# An antibody Fv against the endopeptidase HyCI

The target is the archaeal hydrogenase 3 maturation endopeptidase HyCI. Its site centres on a loop next to a short strand, with helices on either side, and mixes hydrophobic patches with charged side chains. The binder is an antibody Fv made of heavy and light variable domains. All complexes described here are computer models, and the binding outcomes drawn from them are predictions, not measurements.

Target sequence: MSATVISFVKNGFKVSFVKELWVLGLIKALKKLLDGAVKVAIVGVGSELKGDDRVGLEVARRLKRLKLANVLVVEAGTMPENFTGVLRRFEPSHVVFVDAAQFNGSPGDVVVTSDISSLGGVTFSTHHTPLSMVARYLQETVNAYVIFVGVQPKSALGEKLSPEVEESLEALVTILEKVLLDVLSKQVGDVQVGEG

Starting Fv: VH: QVQLQESGAEVMKPGASVKISCKATGYSIEFSYMEWVKQRPGHGLEWIGEIDVYDGKTYYNEKFKGKATFTADTSSNTAYMQLSSLTSEDSAVYYCARFDLGLDYWGQGTTLTVSS VL: DIELTQSPATLSVTPGDSVSLSCRASQSVSEFLHWYQQKSHESPRLLIKYTDYRESGIPSRFSGSGSGTDFTLSINSVETEDFGMYFCQQTKSDPYTFGGGTKLEIK

This is the structural model for those sequences.
């Protein structure tokens, strides 16, 4: 049995959950990081030609199927710096980067951090511009809260995801769908048909 | 605050074309999908298709391919549907609607009458 | 095309009654099932999206449930303004499709 361990970094502290609790832990962490979100940009980073390095693009593509009015999906590929203009026009309250990340985990392990300076001690895939530099630019120019979601790769070979990474992709997409719907839908017992 | 205002009712002859507009206020259409829906008595609600305004891609119900064409103009915040080669079967109320998982805001409807 | 079958076709009730409207899909639509109300000469109005997410401004007496192929819209203590047509819609697969509707009318 593969054990998918999710590690979170919040305010410089790493938090890890054991396998049977990792789904609930990821939901709680993402809901907290996205608390108060009104417009969310999901930025998928990676390469379609480098195995598990495509995982960020695949997460973004799956989330686009929801077609949420307050979610912009950006398939940034290897050059997220090229999309800062589109992100500024969208004016997101929150930006979520999704990418392959090396943090000495097992293949398919997930890490979440909002620490722009150190990226929680995690190495995200290196393409052209470091994600921390793009994130700092967006924080300063758009005043957006920036979140990084990393998936530990197994292989950069071929054009397919490894089984471990694909399993984590499916889980991560489901979790992000639920979190985005919950935080953006604001389900409350609000007043109602007759007031409109 | 979100409103979709459609163009007014049209009476057309068979064989003509018509272009229905859907002007959005209260949000930008640039980053969203716009849906088009047909309603006739006895035929219920039929999805015509959608446009992803962000990338310009259009998706049509096979029943309406060749009949309907979607465009959008972000500078005027307006989406459009053109119906071509009109027949009496095209007489209906046509709605635009914003996609936010469901269709959360609808235009007021455009009544099209095609008569000879 | 995924066919949505709504039942009953007509519900006659007295204000204060609680009702359940059914929508059955010909194949799984997962949770991509939405509910609309349409009154005479008006546009449809979204009530519930994604099975059970109540749209902003919709009274709490409306709720949705179900998954896969069987879905229910519940109205607890019907009010006079609730009478009209109710449609379900799936957006799992192209083409998106609507059910034939349930008419909620005063007894």
């Amino acid at each position: 049995m593969s054990a998918t361990v999710i590690s979170f970094v919040k305010n410089g502290f790493k938090v890890s959950f054991v396998k049977e609790l990792w789904v609930l832990g990821l939901i709680k962490a993402l809901k907290k990081l996205l608390d108060g979100a009104v417009k969310v940009a999901i930025v998928g980073v990676g390469s379609e030609l480098k195995g598990d390095d495509r995982v960020g693009l695949e997460v973004a593509r799956r989330l686009k199927r929801l077609k949420l009015a307050n979610v912009l999906v950006v398939e940034a590929g290897t050059m997220p710096e090229n999309f800062t203009g589109v992100l500024r026009r969208f004016e997101p309250s929150h930006v979520v980067f999704v990418d392959a990340a090396q943090f000495n985990g097992s293949p398919g392990d997930v890490v979440v951090t909002s620490d722009i300076s150190s990226l929680g001690g995690v190495t995200f895939s290196t393409h052209h511009t470091p994600l921390s530099m793009v994130a700092r630019y967006l924080q300063e120019t758009v005043n957006a809260y920036v979140i990084f979601v990393g998936v530990q790769p197994k292989s950069a070979l071929g054009e397919k995801l490894s089984p471990e990474v694909e399993e984590s992709l499916e889980a991560l997409v489901t979790i992000l769908e639920k979190v985005l719907l919950d935080v953006l839908s604001k389900q409350v017992g609000d007043v109602q048909v007759g007031e409109g | 605050q979100v409103q979709l205002q459609e163009s007014g009712a049209e009476v057309m002859k068979p064989g003509a074309s018509v272009k229905i507009s859907c002007k959005a206020t209260g949000y930008s259409i640039e980053f969203s999908y716009m849906e088009w829906v047909k309603q006739r008595p006895g035929h219920g609600l039929e999805w015509i298709g959608e446009i992803d305004v962000y990338d310009g891609k259009t998706y049509y119900n096979e029943k309406f391919k060749g009949k309907a064409t979607f465009t959008a103009d972000t500078s005027s915040n307006t989406a459009y549907m053109q119906l071509s080669s009109l027949t009496s079967e095209d007489s209906a109320v046509y709605y635009c609607a914003r996609f936010d998982l469901g269709l959360d805001y609808w235009g007021q409807g455009t009544t099209l009458t095609v008569s000879s | 095309d995924i066919e949505l079958t709504q039942s009953p076709a007509t519900l006659s009730v007295t204000p204060g009654d609680s009702v359940s409207l059914s929508c059955r899909a010909s194949q799984s639509v997962s949770e991509f099932l939405h509910w609309y109300q349409q009154k005479s000469h008006e546009s449809p109005r979204l009530l519930i999206k994604y099975t059970d997410y109540r749209e902003s401004g919709i009274p709490s007496r409306f709720s949705g449930s179900g998954s896969g192929t069987d879905f229910t819209l519940s109205i607890n203590s019907v009010e006079t303004e609730d009478f009209g047509m109710y449609f379900c819609q799936q957006t799992k697969s192209d083409p998106y499709t609507f059910g034939g509707g349930t008419k909620l009318e005063i007894k």

Residues are numbered sequentially along each chain, without an antibody numbering scheme. In the starting model, the heavy CDR-H3 loop lies against target L66 to A69, while heavy Y33, E50 and F99 and light Y96 gather around target K67. On one flank, heavy F31 and Y54 cover target L72, V86 and F90, and heavy E30 pairs with target R89. On the other, light Y50 and Y53 meet target L181 and D182. Each step is compared with the baseline, the best design up to that point.

## The aromatic flanks

Heavy Y54W, in CDR-H2, leaves the predicted stability of the complex about the same. The tyrosine rests on target L72 and V86, whereas the tryptophan keeps only V86. This edge of the patch seems to accept a larger ring without rewarding it, and the baseline keeps tyrosine.

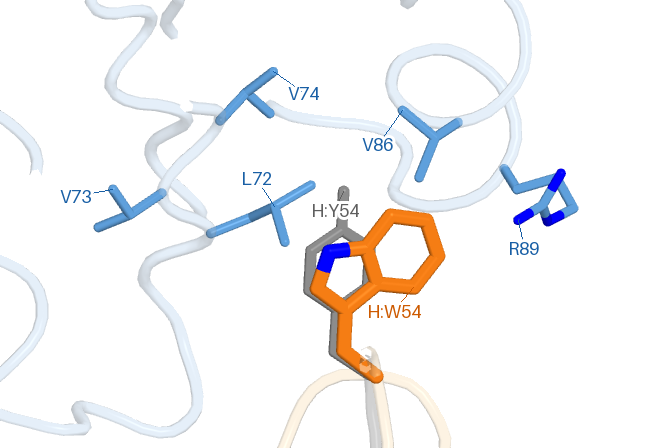
Heavy Y54W is shown near target L72, V86 and R89, with the old side chain in gray, the new one in orange and target residues in blue. The close-ups each come from a single predicted structure, whose polar contacts are dashed; some don't hold up in repeat predictions, and the text doesn't count them.

Heavy F31Y + light Y50W is predicted to destabilize the complex greatly. In the baseline, heavy F31 of CDR-H1 sits against target L72, R89 and F90, and light Y50 of CDR-L2 leans on target L181. The variant cannot be placed reliably and is dropped. A hydroxyl may be costly in the greasy patch, or an indole too bulky beside the helix, but this step cannot separate the two.

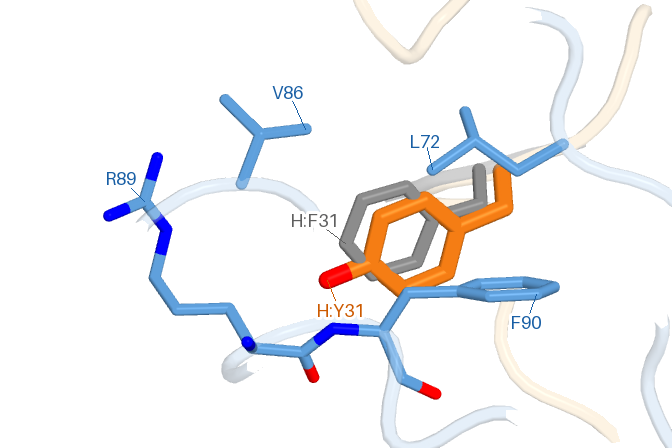
Heavy F31Y is shown with target L72, V86, R89 and F90.

## The rim beside the target's lysines

Light D94K, in CDR-L3, is far inferior by the score and is rejected. The aspartate has no lasting contact with the target, yet with lysine the model finds no dependable pose. Lost contacts cannot explain this. One possibility is that reversing the charge repels nearby target K67.

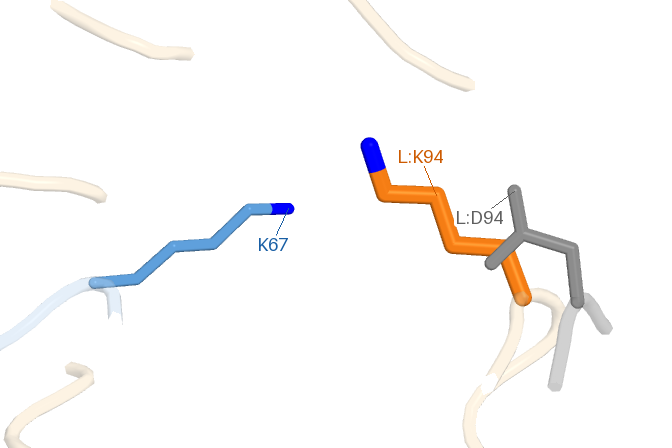
Light D94K is shown with target K67.

Heavy D52H + light K92F is predicted to stabilize the complex, and both changes enter the baseline. Heavy position 52, in CDR-H2, gives up its salt bridge to target K64, and the histidine finds no regular partner. Light position 92, in CDR-L3, has none before or after. Elsewhere, heavy S32 comes to rest on target A69. Removing a lysine near a basic surface may help, but neither change can be credited alone.

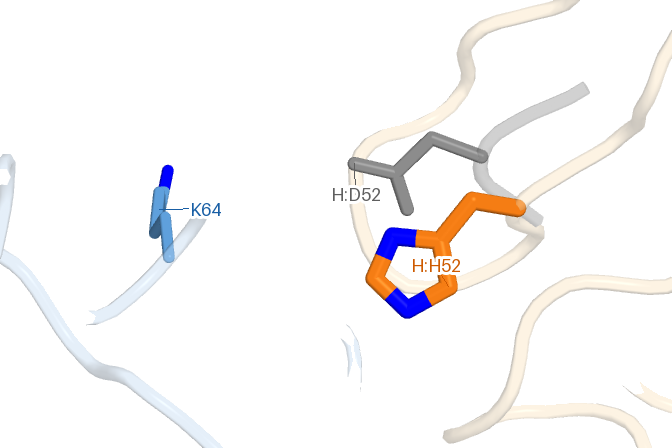
Heavy D52H is shown with target K64.

## The hydrophobic patch and the central loop

With heavy F31S, the score is far inferior. The baseline phenylalanine spans target L72, V86, R89 and F90, while serine only grazes target L68 and A69. The Fv shifts, and a new hydrogen bond from light Y50 to target E177 does not make up the loss. This single change suggests that the ring is an anchor, covering nonpolar surface that serine cannot fill. Phenylalanine stays.

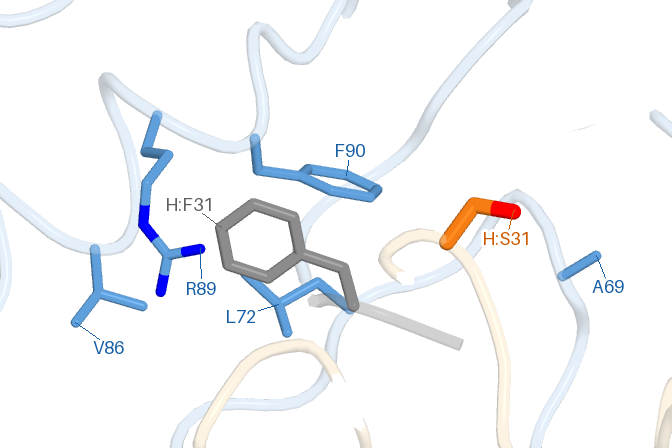
Heavy F31S is shown with target A69, L72, V86, R89 and F90.

A large predicted destabilization follows heavy D100N + heavy L101Q, both in CDR-H3. Heavy D100 lies against target L68 and A69 and hydrogen-bonds to the A69 backbone, while heavy L101 nestles among target L66, L68 and L181. No reliable pose emerges for the variant, which is discarded. Putting a polar amide among three leucines is a plausible cause, though losing the aspartate's charge could also matter.

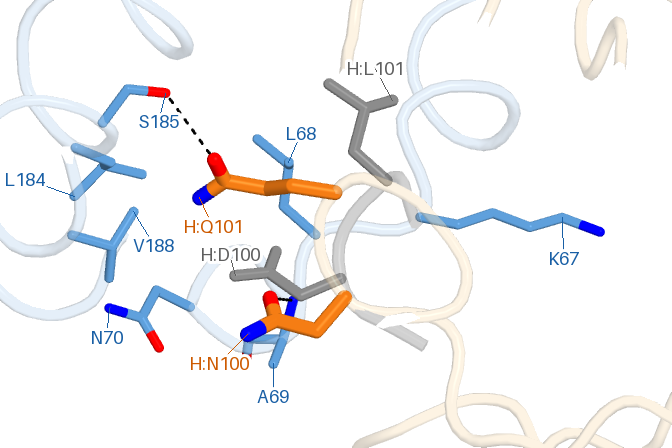
Heavy D100N + heavy L101Q is shown with target K67, L68, A69 and N70.

Heavy Y33Q + light Y53Q proves far inferior by the score and is not kept. Heavy Y33 of CDR-H1 lies along target K67, and light Y53 of CDR-L2 covers target L181 while hydrogen-bonding to target D182. The variant docks differently, with heavy Q33 bonding to the backbone of target G85 and light Q53 touching target M133. Glutamine can form hydrogen bonds but lacks a ring's broad face, which one or both positions probably need.

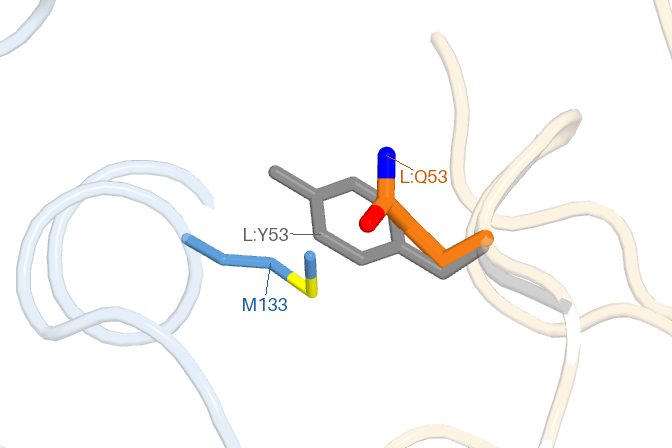
Light Y53Q is shown with target M133, with the old binder laid onto the new pose.

Heavy S32Y + heavy R98V is predicted to destabilize the complex severely, so the baseline stands. The serine of CDR-H1 and the arginine of CDR-H3 both touch target A69, and the variant has no trustworthy pose. Tyrosine may crowd the target loop, or the short, branched valine may fail to replace the arginine's reach.

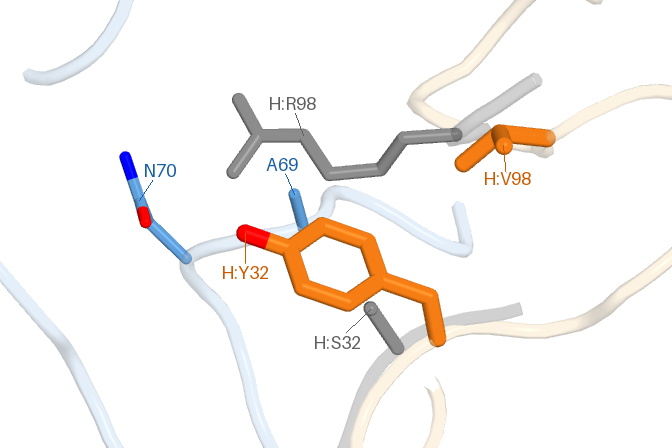
Heavy S32Y + heavy R98V is shown with target A69 and N70.

## The edges of the site

Light F92Q is superior by the score and joins the baseline. The pose shifts, but neither side chain holds a steady contact with the target, so contacts leave the gain unexplained. A neutral polar group may simply suit an exposed position better than a hydrophobic ring.

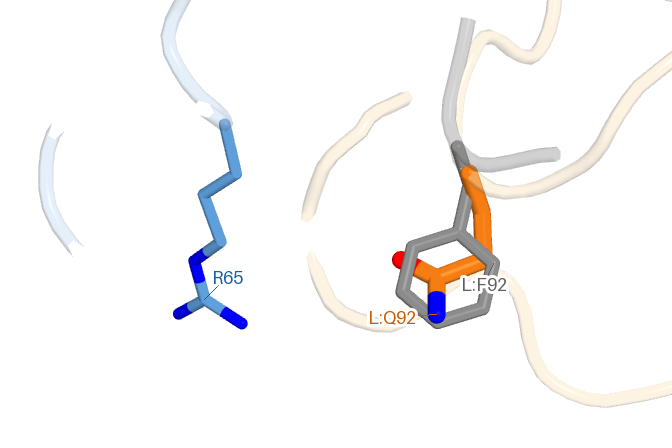
Light F92Q is shown with target R65.

For heavy Y54V + light K49D, the prediction is a much less stable complex, and the pair is rejected. Heavy Y54 covers target L72 and V86, and light K49, a framework residue, brushes target S185. The variant cannot be docked with confidence. Valine may be too short where tyrosine and tryptophan both serve, but the charge reversal could equally be responsible.

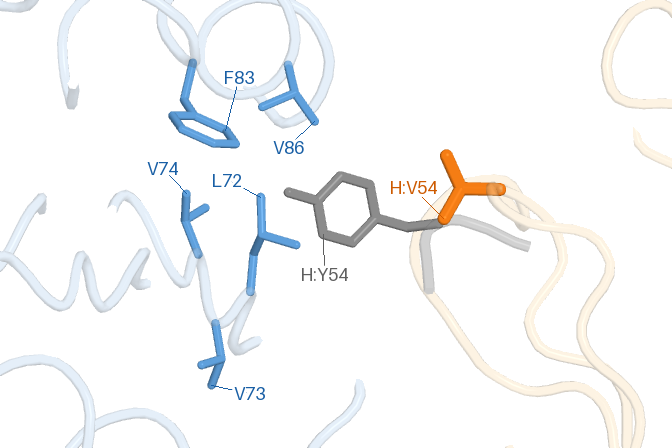
Heavy Y54V is shown with target L72, V74 and V86, with the variant laid onto the earlier design's pose.

## Around target K67

Light Y96M, in CDR-L3, is inferior by the score. The tyrosine hydrogen-bonds to target K67, whereas methionine hardly reaches it. A thioether is a poor substitute for a hydroxyl as the partner of an ammonium group, which likely explains the loss. The baseline retains tyrosine.

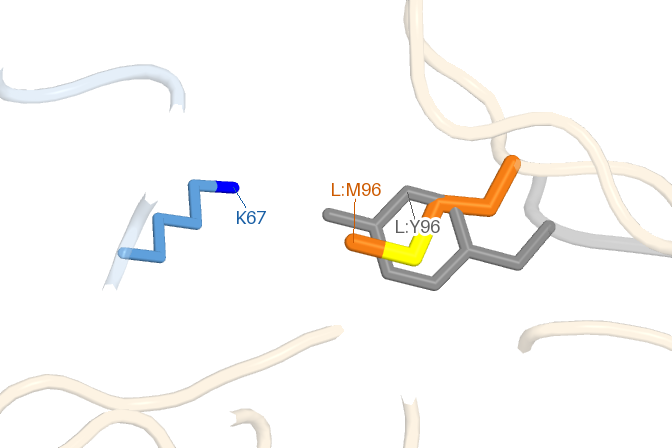
Light Y96M is shown with target K67.

Heavy Y33I is predicted to destabilize the complex sharply and is set aside. The tyrosine's contact with target K67 gives way to a model with no convincing pose. Together with the earlier glutamine variant, this suggests that neither polarity nor hydrophobicity alone is enough. A flat ring can lie along the lysine's chain and interact favorably with its charge.

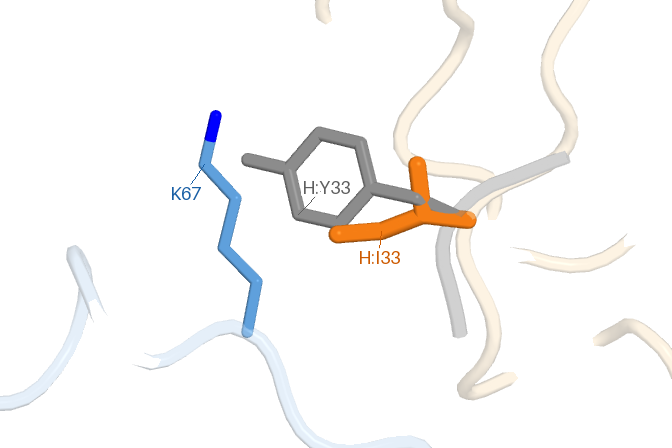
Heavy Y33I is shown with target K67.

Heavy F99L, in CDR-H3, is predicted to stabilize the complex and is carried forward. Leucine still presses against target K67, but the pose shifts. Heavy L101 gains a backbone-to-backbone hydrogen bond with target K67, light K49 bonds to target S185, and light Y53 reaches target Q187, while light F32 leaves target L66. The smaller side chain may let the two loops settle more closely together.

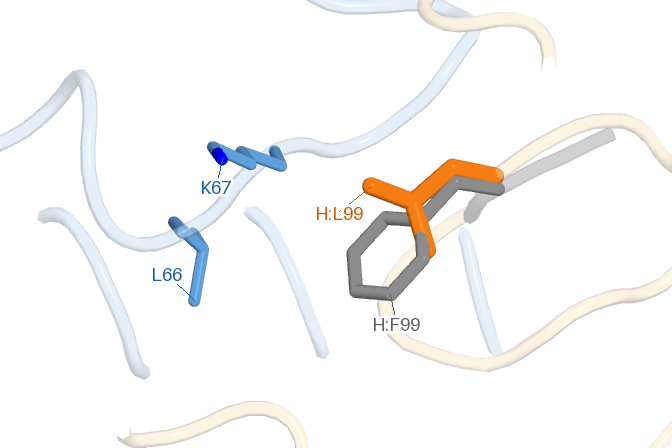
Heavy F99L is shown with target L66 and K67.

## The target's C-terminal tail

Light R54M, in CDR-L2, is roughly level with the baseline by the score. The arginine touches target V188, while methionine has no consistent contact, and light Y53 also loses target Q187. These tail contacts appear to contribute little. The baseline keeps arginine.

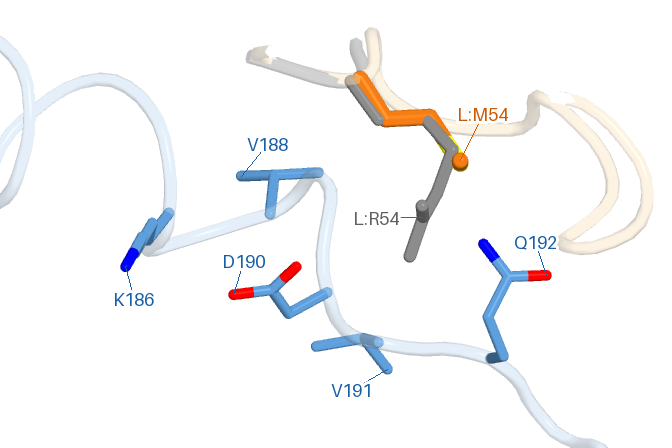
Light R54M is shown with target K186, V188, D190 and V191.

## What HyCI asks of a binder

The best design carries heavy D52H, heavy F99L and light K92Q. It is far superior to the start by the score, and its interface is modelled with confidence.

Final Fv: VH: QVQLQESGAEVMKPGASVKISCKATGYSIEFSYMEWVKQRPGHGLEWIGEIHVYDGKTYYNEKFKGKATFTADTSSNTAYMQLSSLTSEDSAVYYCARLDLGLDYWGQGTTLTVSS VL: DIELTQSPATLSVTPGDSVSLSCRASQSVSEFLHWYQQKSHESPRLLIKYTDYRESGIPSRFSGSGSGTDFTLSINSVETEDFGMYFCQQTQSDPYTFGGGTKLEIK

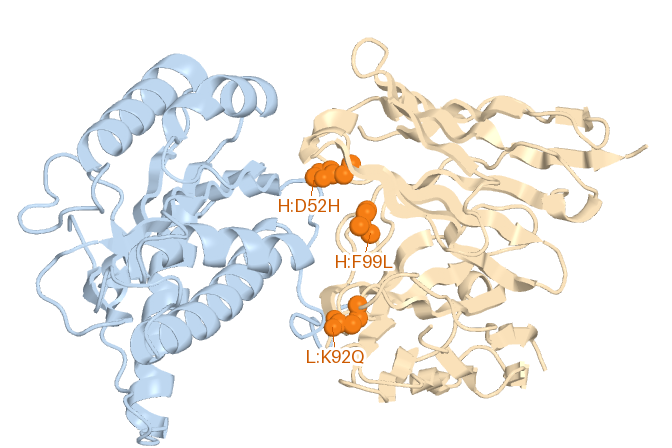
The final complex is shown with the target in pale blue, the binder in pale orange and the side chains that differ from the start as orange spheres.

The predictions favor phenylalanine at heavy 31 on the patch formed by target L72, V86 and F90, with a large aromatic beside it at heavy 54. Around target K67, they favor tyrosine at heavy 33, a hydrogen-bonding tyrosine at light 96 and leucine over phenylalanine at heavy 99. The salt bridges from heavy E50 to target K67 and heavy E30 to target R89 persist, though neither is tested.

Paired changes give less specific support for keeping heavy S32, R98, D100 and L101 against the central loop, and light K49, Y50 and Y53 along the helix bearing target L181. At the rim, the models prefer neutral, polar glutamine at light 92. They argue against a positive charge at light 94, and against replacing the rings at heavy 31, heavy 33 and light 96 with the nonaromatic side chains tried here.